# Reviewing a helical minibinder against a Chironomus MD-2-related protein

The starting design is a 64-residue minibinder with two helices facing its target, an MD-2-related lipid-recognition domain-containing protein from Chironomus.

Target sequence: MKYLFCLIIALSFGLYQAFWTECPGSGVIGPDSITSPNCTIDRCRVTRGQLLSADILVTWSGSHSELRTRITAFLLGIGINLPIDYPFDNVCNVLMLPDGSSLSCPTVPNVQNRIPLEMLISSAYPAMNNARVQVDFFDGSERVACGLLTAVDIL

Starting binder: SEERRELEQLARAFEEGIAELERELREVERSGGGRRERQRRYLKQHKRNFREALRKVRRALAAL

Predicted complex (target, then binder):
Amino acid sequence: MKYLFCLIIALSFGLYQAFWTECPGSGVIGPDSITSPNCTIDRCRVTRGQLLSADILVTWSGSHSELRTRITAFLLGIGINLPIDYPFDNVCNVLMLPDGSSLSCPTVPNVQNRIPLEMLISSAYPAMNNARVQVDFFDGSERVACGLLTAVDIL
Amino acid sequence: SEERRELEQLARAFEEGIAELERELREVERSGGGRRERQRRYLKQHKRNFREALRKVRRALAAL
Repeated sequence: MKYLFCLIIALSFGLYQAFWTECPGSGVIGPDSITSPNCTIDRCRVTRGQLLSADILVTWSGSHSELRTRITAFLLGIGINLPIDYPFDNVCNVLMLPDGSSLSCPTVPNVQNRIPLEMLISSAYPAMNNARVQVDFFDGSERVACGLLTAVDIL
Repeated sequence: SEERRELEQLARAFEEGIAELERELREVERSGGGRRERQRRYLKQHKRNFREALRKVRRALAAL
């Protein structure tokens, strides 16, 4: 019984991607974790007109005075920038320690931070299954972290 | 083909989305008020991004 449950869980992970990953070939750090009320183990769902939200843990490799957010959705392989509004357009505005204590930039190398992100998915968006959503953070022109939601259904 | 049909549907969806964003912009301008300026800029950015996406979809269709 116990070994059967462990085997089923392992086979399920082997058959499905996690709902997020680091960005392949990016050359920058990925998140330590992403959690979201919109997501199950292997996919995220958001109804148009509602928030897509995530809580991201990142251990920065450097000291960054700016963390500009760029969101790119890929629909049928076609990338579209999704506008993101204050305060989430620069996550220095919302930076926390994992316990929820507020922080400000600059970041401290090798210190884990928590980032709450939210964006409203407009009712004007196409409904589409299996979008991919990339989140980049920039310090000036330098991309300093990247994460990817691997399967997002926009309802 | 299935790929062509999906891209055509996506192009139509972006066209409809642009029309919806234009309606929302007209409503914001009728309403007035201080927070209207941030909302207007946000909607204009969405519309620009949808036009860019529509151009990319049409280019992908032309390449089939």

On the binder's first helix, Leu10, Ala13 and Phe14 gather around target Pro126. Leu10 also reaches target Leu75 and Leu76, while Glu20 and Leu21 meet target Ala124. The second helix follows the target from Ile78 to Asp85, with binder His46 and Phe50 also touching target Tyr125. The site is largely hydrophobic, though binder His46, Asn49 and Lys56 supply hydrogen bonds.

All structures and binding outcomes here are computed, and none has been measured.

## 1. Leu10Thr and Glu20Gln

The prediction places Leu10Thr with Glu20Gln far below the running best, the starting design. Leu10 lies against target Leu75, Leu76 and Pro126, whereas the shorter, more polar threonine only grazes the leucines. Gln20 keeps the contact with target Ala124. Lost hydrophobic burial at position 10 is the likely cause, although the edits are not separated.

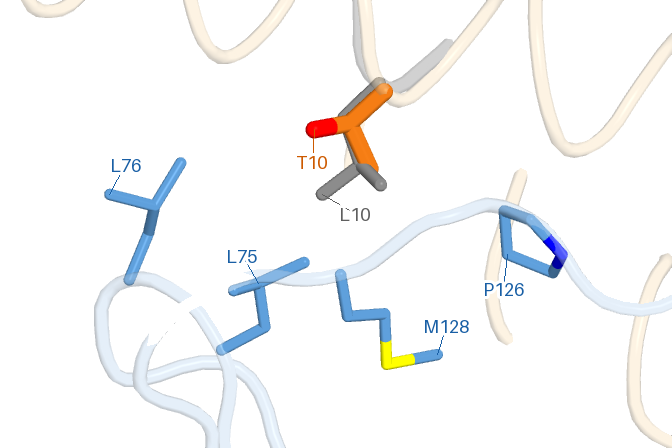
Leu10Thr beside target Leu75, Leu76, Pro126 and Met128, with the old side chain gray, the new one orange and target residues blue. Here and below, any dashes link polar atoms that lie close in one sampled model; the description keeps to bonds found in a majority of the models.

## 2. Phe50Ser

Relative to the running best, Phe50Ser seems to leave predicted complex formation about unchanged. The ring covers target Ile80, Ala124 and Tyr125, while serine scarcely reaches Tyr125. Binder His46 switches its hydrogen bond from target Tyr125 to Ser122, which may offset the loss.

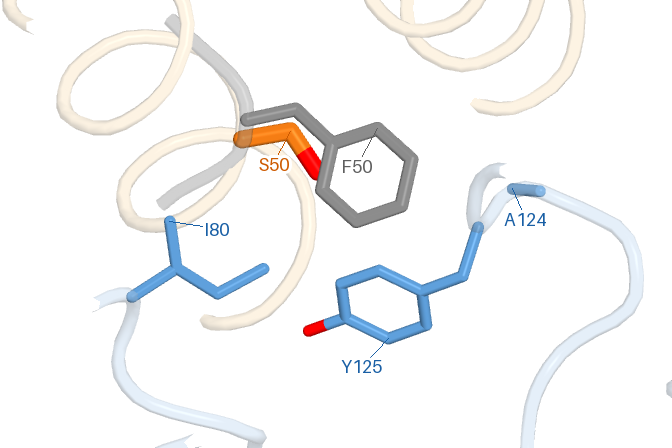
Phe50Ser with target Ile80, Ala124 and Tyr125.

## 3. Glu6Gln and Leu10Arg

As I read the prediction, Glu6Gln with Leu10Arg is a large loss for binding. Gln6 lets go of target Leu76. Arg10 hydrogen-bonds to that residue's backbone but gives up Leu75 and Pro126, and binder Ala13 and Phe14 also leave Pro126. A charged side chain appears a poor substitute for leucine on this nonpolar patch, though Gln6 may contribute.

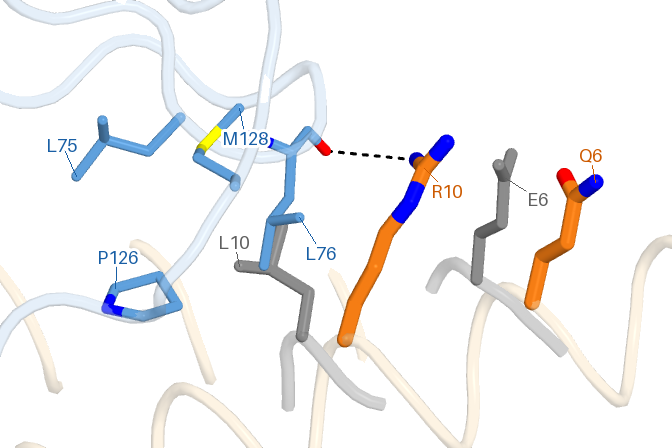
Leu10Arg and Glu6Gln with target Leu75, Leu76, Pro126 and Met128.

## 4. Ala13Ile and Leu21Asn

Ala13Ile with Leu21Asn is computed to fall well below the running best. Ile13 still meets target Pro126, but binder Leu10 and Phe14 no longer do. Polar Asn21 retains little of leucine's contact with target Ala124. Either displaced neighbors or lost nonpolar surface could be responsible.

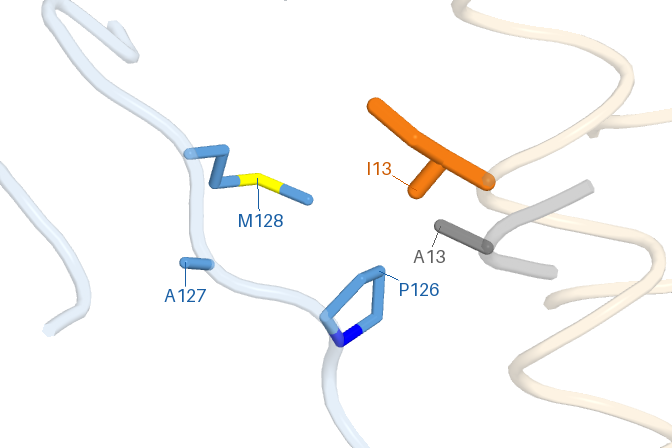
Ala13Ile with target Pro126, Ala127 and Met128.

## 5. His46Phe and Ala60Glu

Together, His46Phe and Ala60Glu appear to have little effect on modelled complex formation. Phe46 keeps target Pro83 and Tyr125 and adds Ser122, but cannot make histidine's hydrogen bond to Tyr125. Glu60 rests against target Ile78, which alanine only brushes. The bond looks dispensable, unless the added contacts compensate for it.

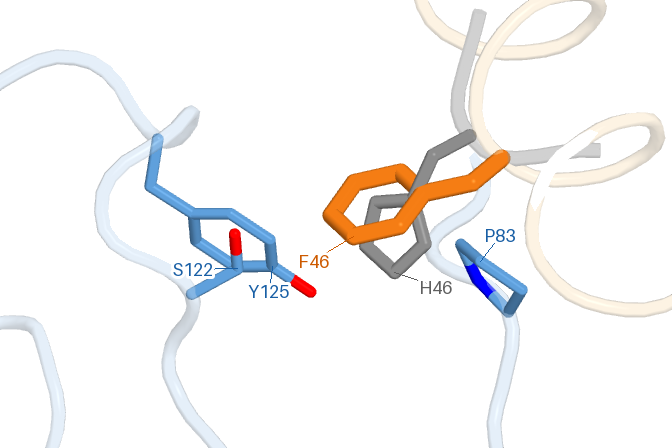
His46Phe with target Pro83, Ser122 and Tyr125.

## 6. Glu20Pro and Arg38Tyr

I take Glu20Pro with Arg38Tyr as a predicted loss for binding. Tyr38 settles against target Tyr86, which arginine hardly reaches, but Pro20 and neighboring Leu21 both lose target Ala124. Proline lacks the backbone NH that a helix needs, so local distortion is a plausible explanation.

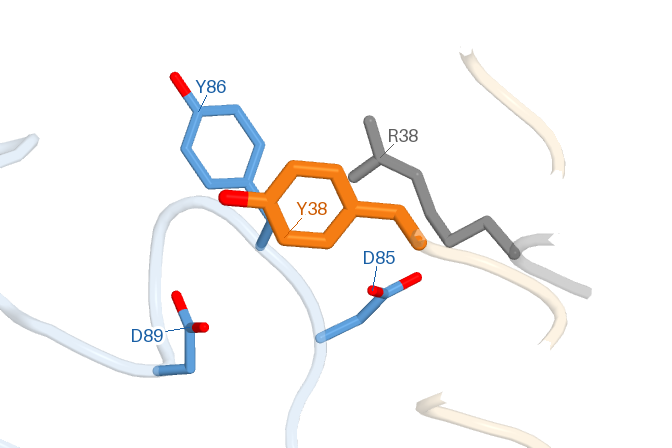
Arg38Tyr with target Asp85, Tyr86 and Asp89.

## 7. Asn49Tyr

The prediction puts Asn49Tyr above the running best. Asparagine touches target Asn81 and hydrogen-bonds to its backbone. Tyrosine gives up that bond and lies along Asn81, Leu82 and Pro83, suggesting that a broad ring suits this stretch better than a small polar group. Tyr49 is carried forward.

In this new running best, binder Glu20 also hydrogen-bonds to target Ser123, and binder Leu7, Leu10 and Phe14 touch target Leu76, Met128 and Leu75, respectively. Binder Phe50 loses target Ile80.

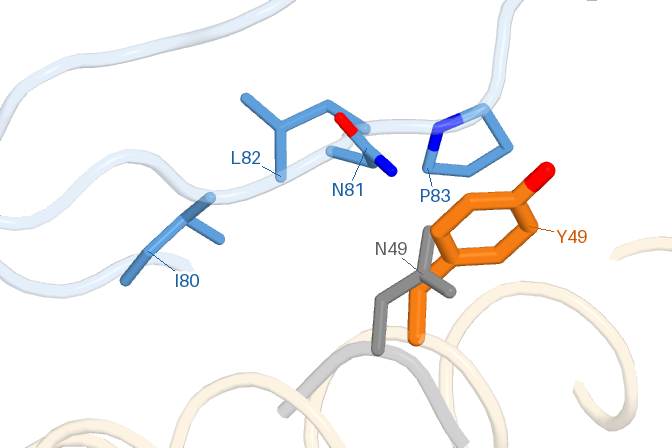
Asn49Tyr with target Ile80, Asn81, Leu82 and Pro83.

## 8. Glu20Thr

Compared with the running best, Glu20Thr leaves predicted complex formation much as it is. The shorter threonine keeps target Ala124 but loses both the contact and the hydrogen bond with Ser123. That bond apparently adds little, perhaps because water can satisfy the same groups.

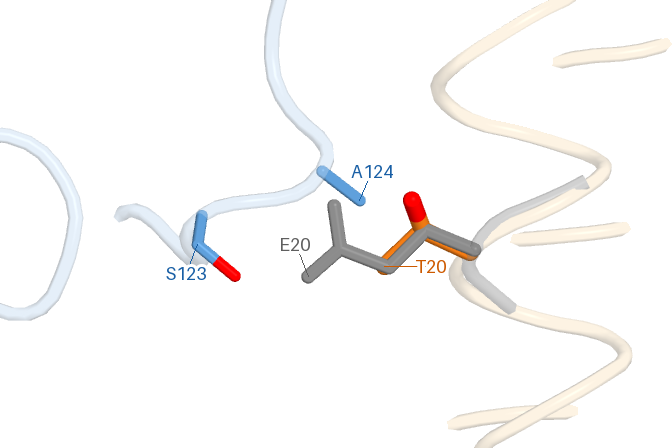
Glu20Thr with target Ser123 and Ala124.

## 9. Gly17Gln

To my eye, Gly17Gln is a major loss in predicted binding. Glycine makes only glancing contact with target Ala124, while glutamine presses against it and hydrogen-bonds to Ser122. However, binder Phe14 loses target Leu75 and Pro126, and binder Leu10 loses Met128. The added bulk probably pushes the first helix off its hydrophobic seat.

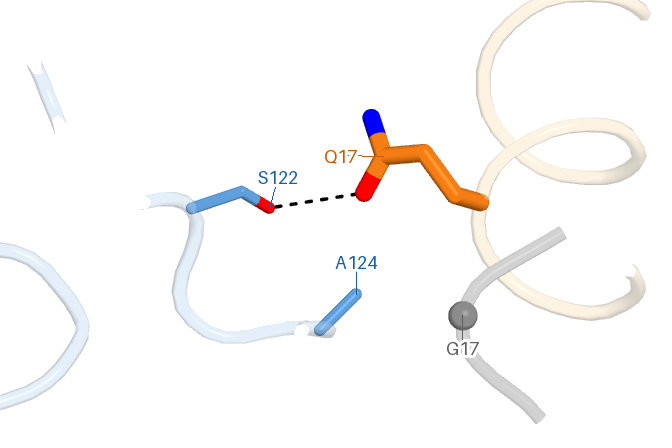
Gly17Gln with target Ser122 and Ala124.

## 10. Phe50Ser

With Tyr49 present, Phe50Ser is computed to sit level with the running best. Serine leaves target Ala124 and Tyr125 and finds no lasting partner. Binder His46 again turns from target Tyr125 to Ser122, so the same compensation may apply.

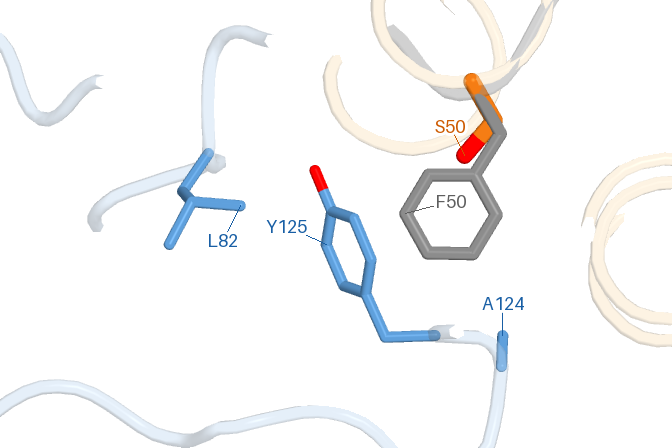
Phe50Ser with target Leu82, Ala124 and Tyr125.

## 11. Phe14Leu

Against the running best, Phe14Leu seems neutral for modelled complex formation. Leucine loses target Leu75 but holds Pro126, while binder Leu10 gains target Ile78 and binder Phe50 regains Ile80. A nonpolar side chain on Pro126 may be enough, with no need for an aromatic ring.

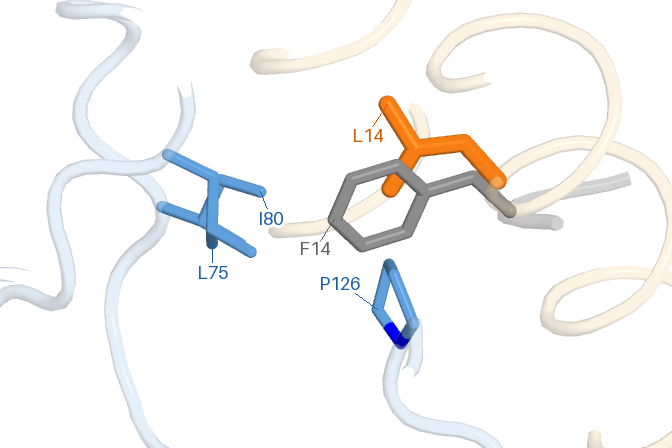
Phe14Leu with target Leu75, Ile80 and Pro126.

## 12. Glu6Pro

I count Glu6Pro as a non-event for predicted binding. Proline touches target Leu76 just as glutamate does, so the charge seems unnecessary. Its place near the start of the helix may explain why proline is tolerated.

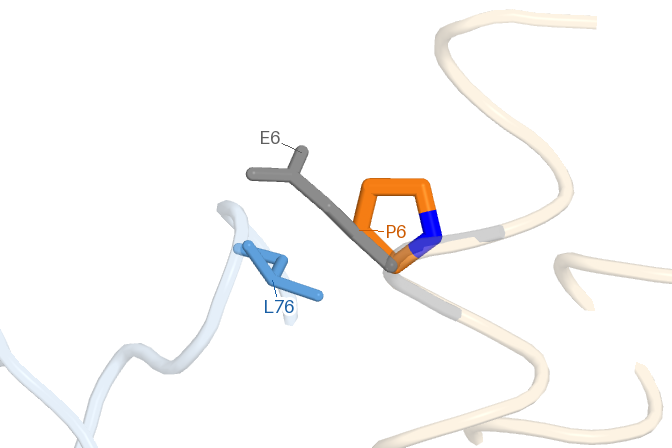
Glu6Pro with target Leu76.

## 13. Glu20Gln and Leu21Met

The calculation places Glu20Gln with Leu21Met below the running best. Gln20 keeps the hydrogen bond to target Ser123, though it fits less closely against that residue, and both new side chains still meet Ala124. These small differences do not clearly explain the drop.

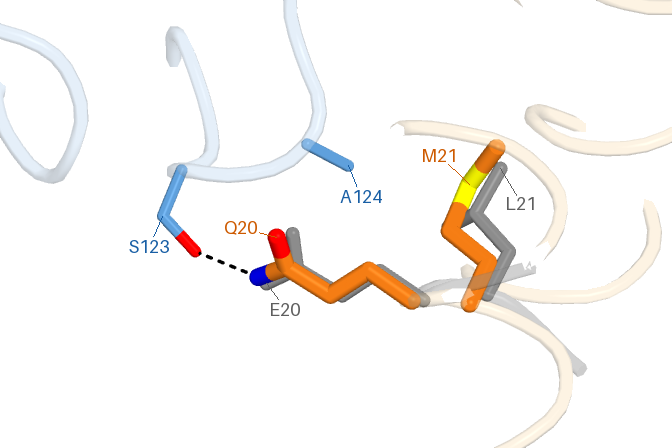
Glu20Gln and Leu21Met with target Ser123 and Ala124.

## 14. Leu7Tyr

Leu7Tyr appears to leave predicted complex formation close to that of the running best. Tyrosine keeps target Leu76 and extends to Ile78. Meanwhile, binder Gln45 loses target Pro83 and binder His46 loses its bond to Tyr125, so gains and losses may cancel.

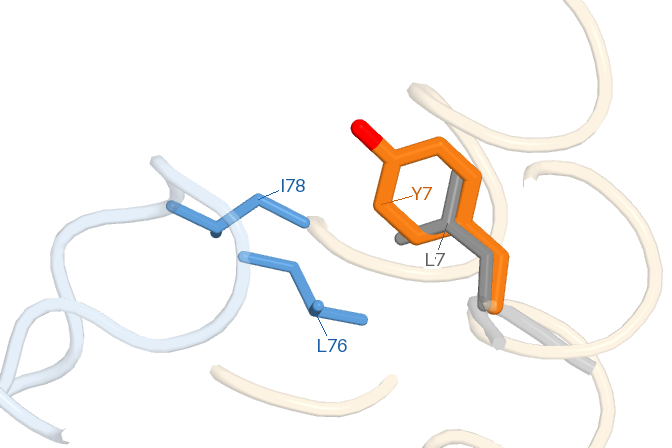
Leu7Tyr with target Leu76 and Ile78.

## 15. Phe50Ile

In my reading, Phe50Ile is a loss for modelled binding. Isoleucine keeps target Ala124 and Tyr125, yet binder Leu7, Leu10 and Glu20 lose target Leu76, Met128 and Ala124, respectively. Since serine is tolerated, the missing ring is an unlikely cause. Isoleucine's branching near the backbone may instead disturb how the helices sit together.

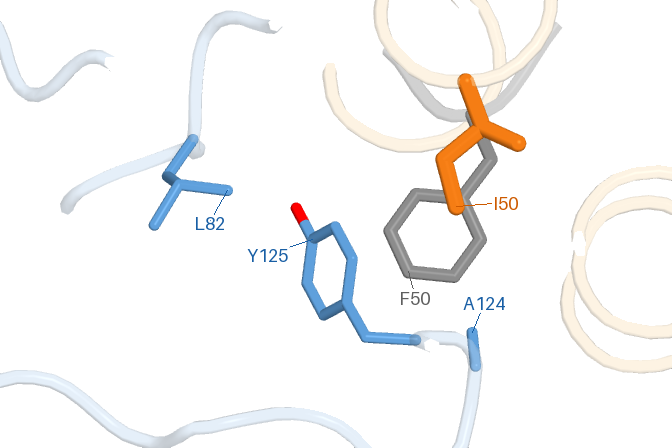
Phe50Ile with target Leu82, Ala124 and Tyr125.

## 16. Glu20Gln and Phe50Ser

Glu20Gln with Phe50Ser is predicted to stand level with the running best. Gln20 preserves the bond to target Ser123 and the contact with Ala124, while Ser50 again leaves Ala124 and Tyr125. Because Phe50Ser alone is neutral, Gln20 looks roughly neutral too. That points toward Met21 as the liability in mutant 13.

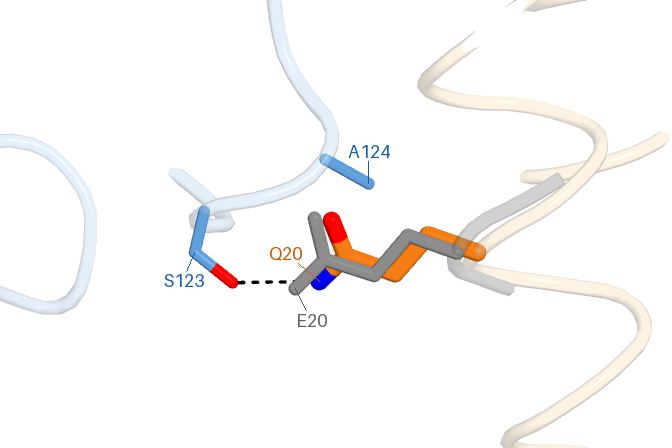
Glu20Gln with target Ser123 and Ala124.

## 17. Ala13Tyr

Set beside the running best, Ala13Tyr seems to make little difference to computed complex formation. Tyrosine retains target Pro126 and adds Ala127, while binder His46 loses its bond to Tyr125. Position 13 can evidently hold a large side chain, so size alone is unlikely to explain mutant 4.

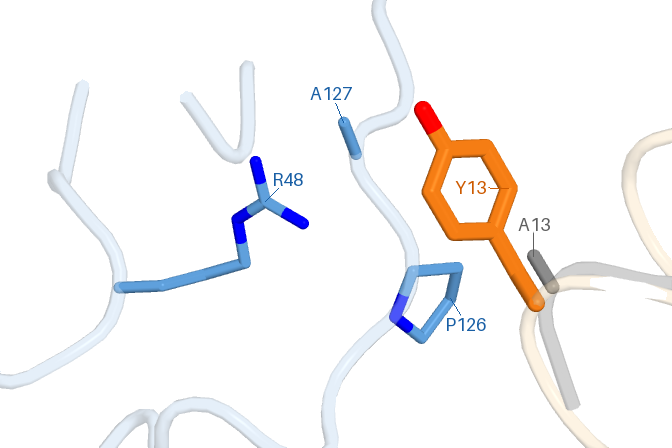
Ala13Tyr with target Arg48, Pro126 and Ala127.

## 18. Glu6Trp and Val57Lys

As I see it, Glu6Trp with Val57Lys is a severe loss for predicted binding. The original residues touch target Leu76 and Ile78, respectively, but the mutant cannot be placed reliably on the target, so its contacts are unknown. Tryptophan might crowd Leu76, or lysine might put a charge against nonpolar Ile78.

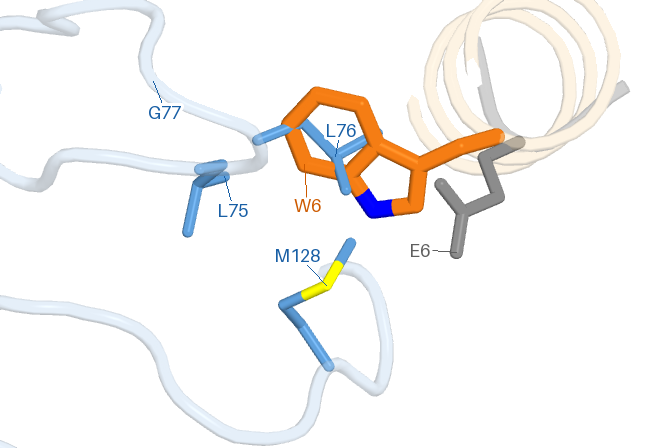
Glu6Trp, laid onto the earlier design's pose, with target Leu75, Leu76, Gly77 and Met128.

## 19. Ala13Gly and Glu20Gln

The prediction ranks Ala13Gly with Glu20Gln above the running best. Alanine rests on target Pro126, whereas glycine only skims it and Ala124. Gln20 keeps the Ser123 hydrogen bond and the Ala124 contact. Binder Phe14 trades target Leu75 for Met128, which binder Leu10 releases.

Removing the methyl group may let the helix settle differently. Gln20's apparent neutrality in mutant 16 hints at Gly13, but glycine is not tested alone. Both edits are kept.

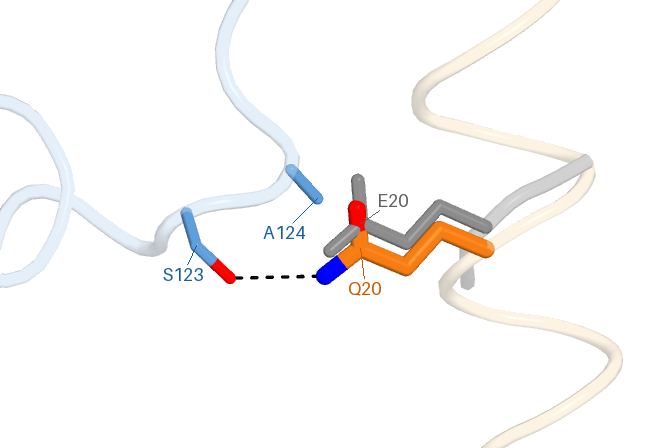
Glu20Gln with target Ser123 and Ala124.

## The resulting design

The best design overall carries Ala13Gly, Glu20Gln and Asn49Tyr. It is predicted to bind better than the start, and its interface is modelled with confidence.

Final binder: SEERRELEQLARGFEEGIAQLERELREVERSGGGRRERQRRYLKQHKRYFREALRKVRRALAAL

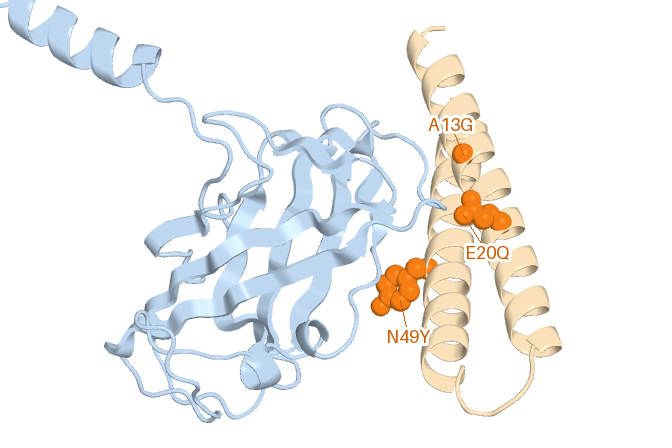
The whole final complex, with the target pale blue, the binder pale orange and side chains that differ from the start as orange spheres.

## What this target wants

The predictions favor nonpolar coverage of target Leu75, Leu76 and Pro126, supplied by leucine at binder position 10 and phenylalanine or leucine at 14. They also favor glycine at 17 and leucine at 21, beside target Ala124. On the second helix, tyrosine at 49 along target Asn81 to Pro83 is the only gain traced to a single edit. Binder Ala53 and Val57 meet target Ile80 and Ile78, and binder Lys56 hydrogen-bonds to the backbone of target Gly79, though their individual worth is untested.

Other binder positions allow more choice. Position 13 accepts alanine or tyrosine, with glycine favored in combination with Gln20. Position 20 accepts glutamate, threonine or glutamine, 7 accepts leucine or tyrosine, and 50 accepts phenylalanine or serine.

The predictions argue against glutamine at 17 and isoleucine at 50. On the weaker evidence of paired edits, they also disfavor polar or charged residues at 10, proline at 20, asparagine or methionine at 21, and Trp6 combined with Lys57. Above all, they disfavor gaining a hydrogen bond at the expense of the hydrophobic contacts around target Pro126.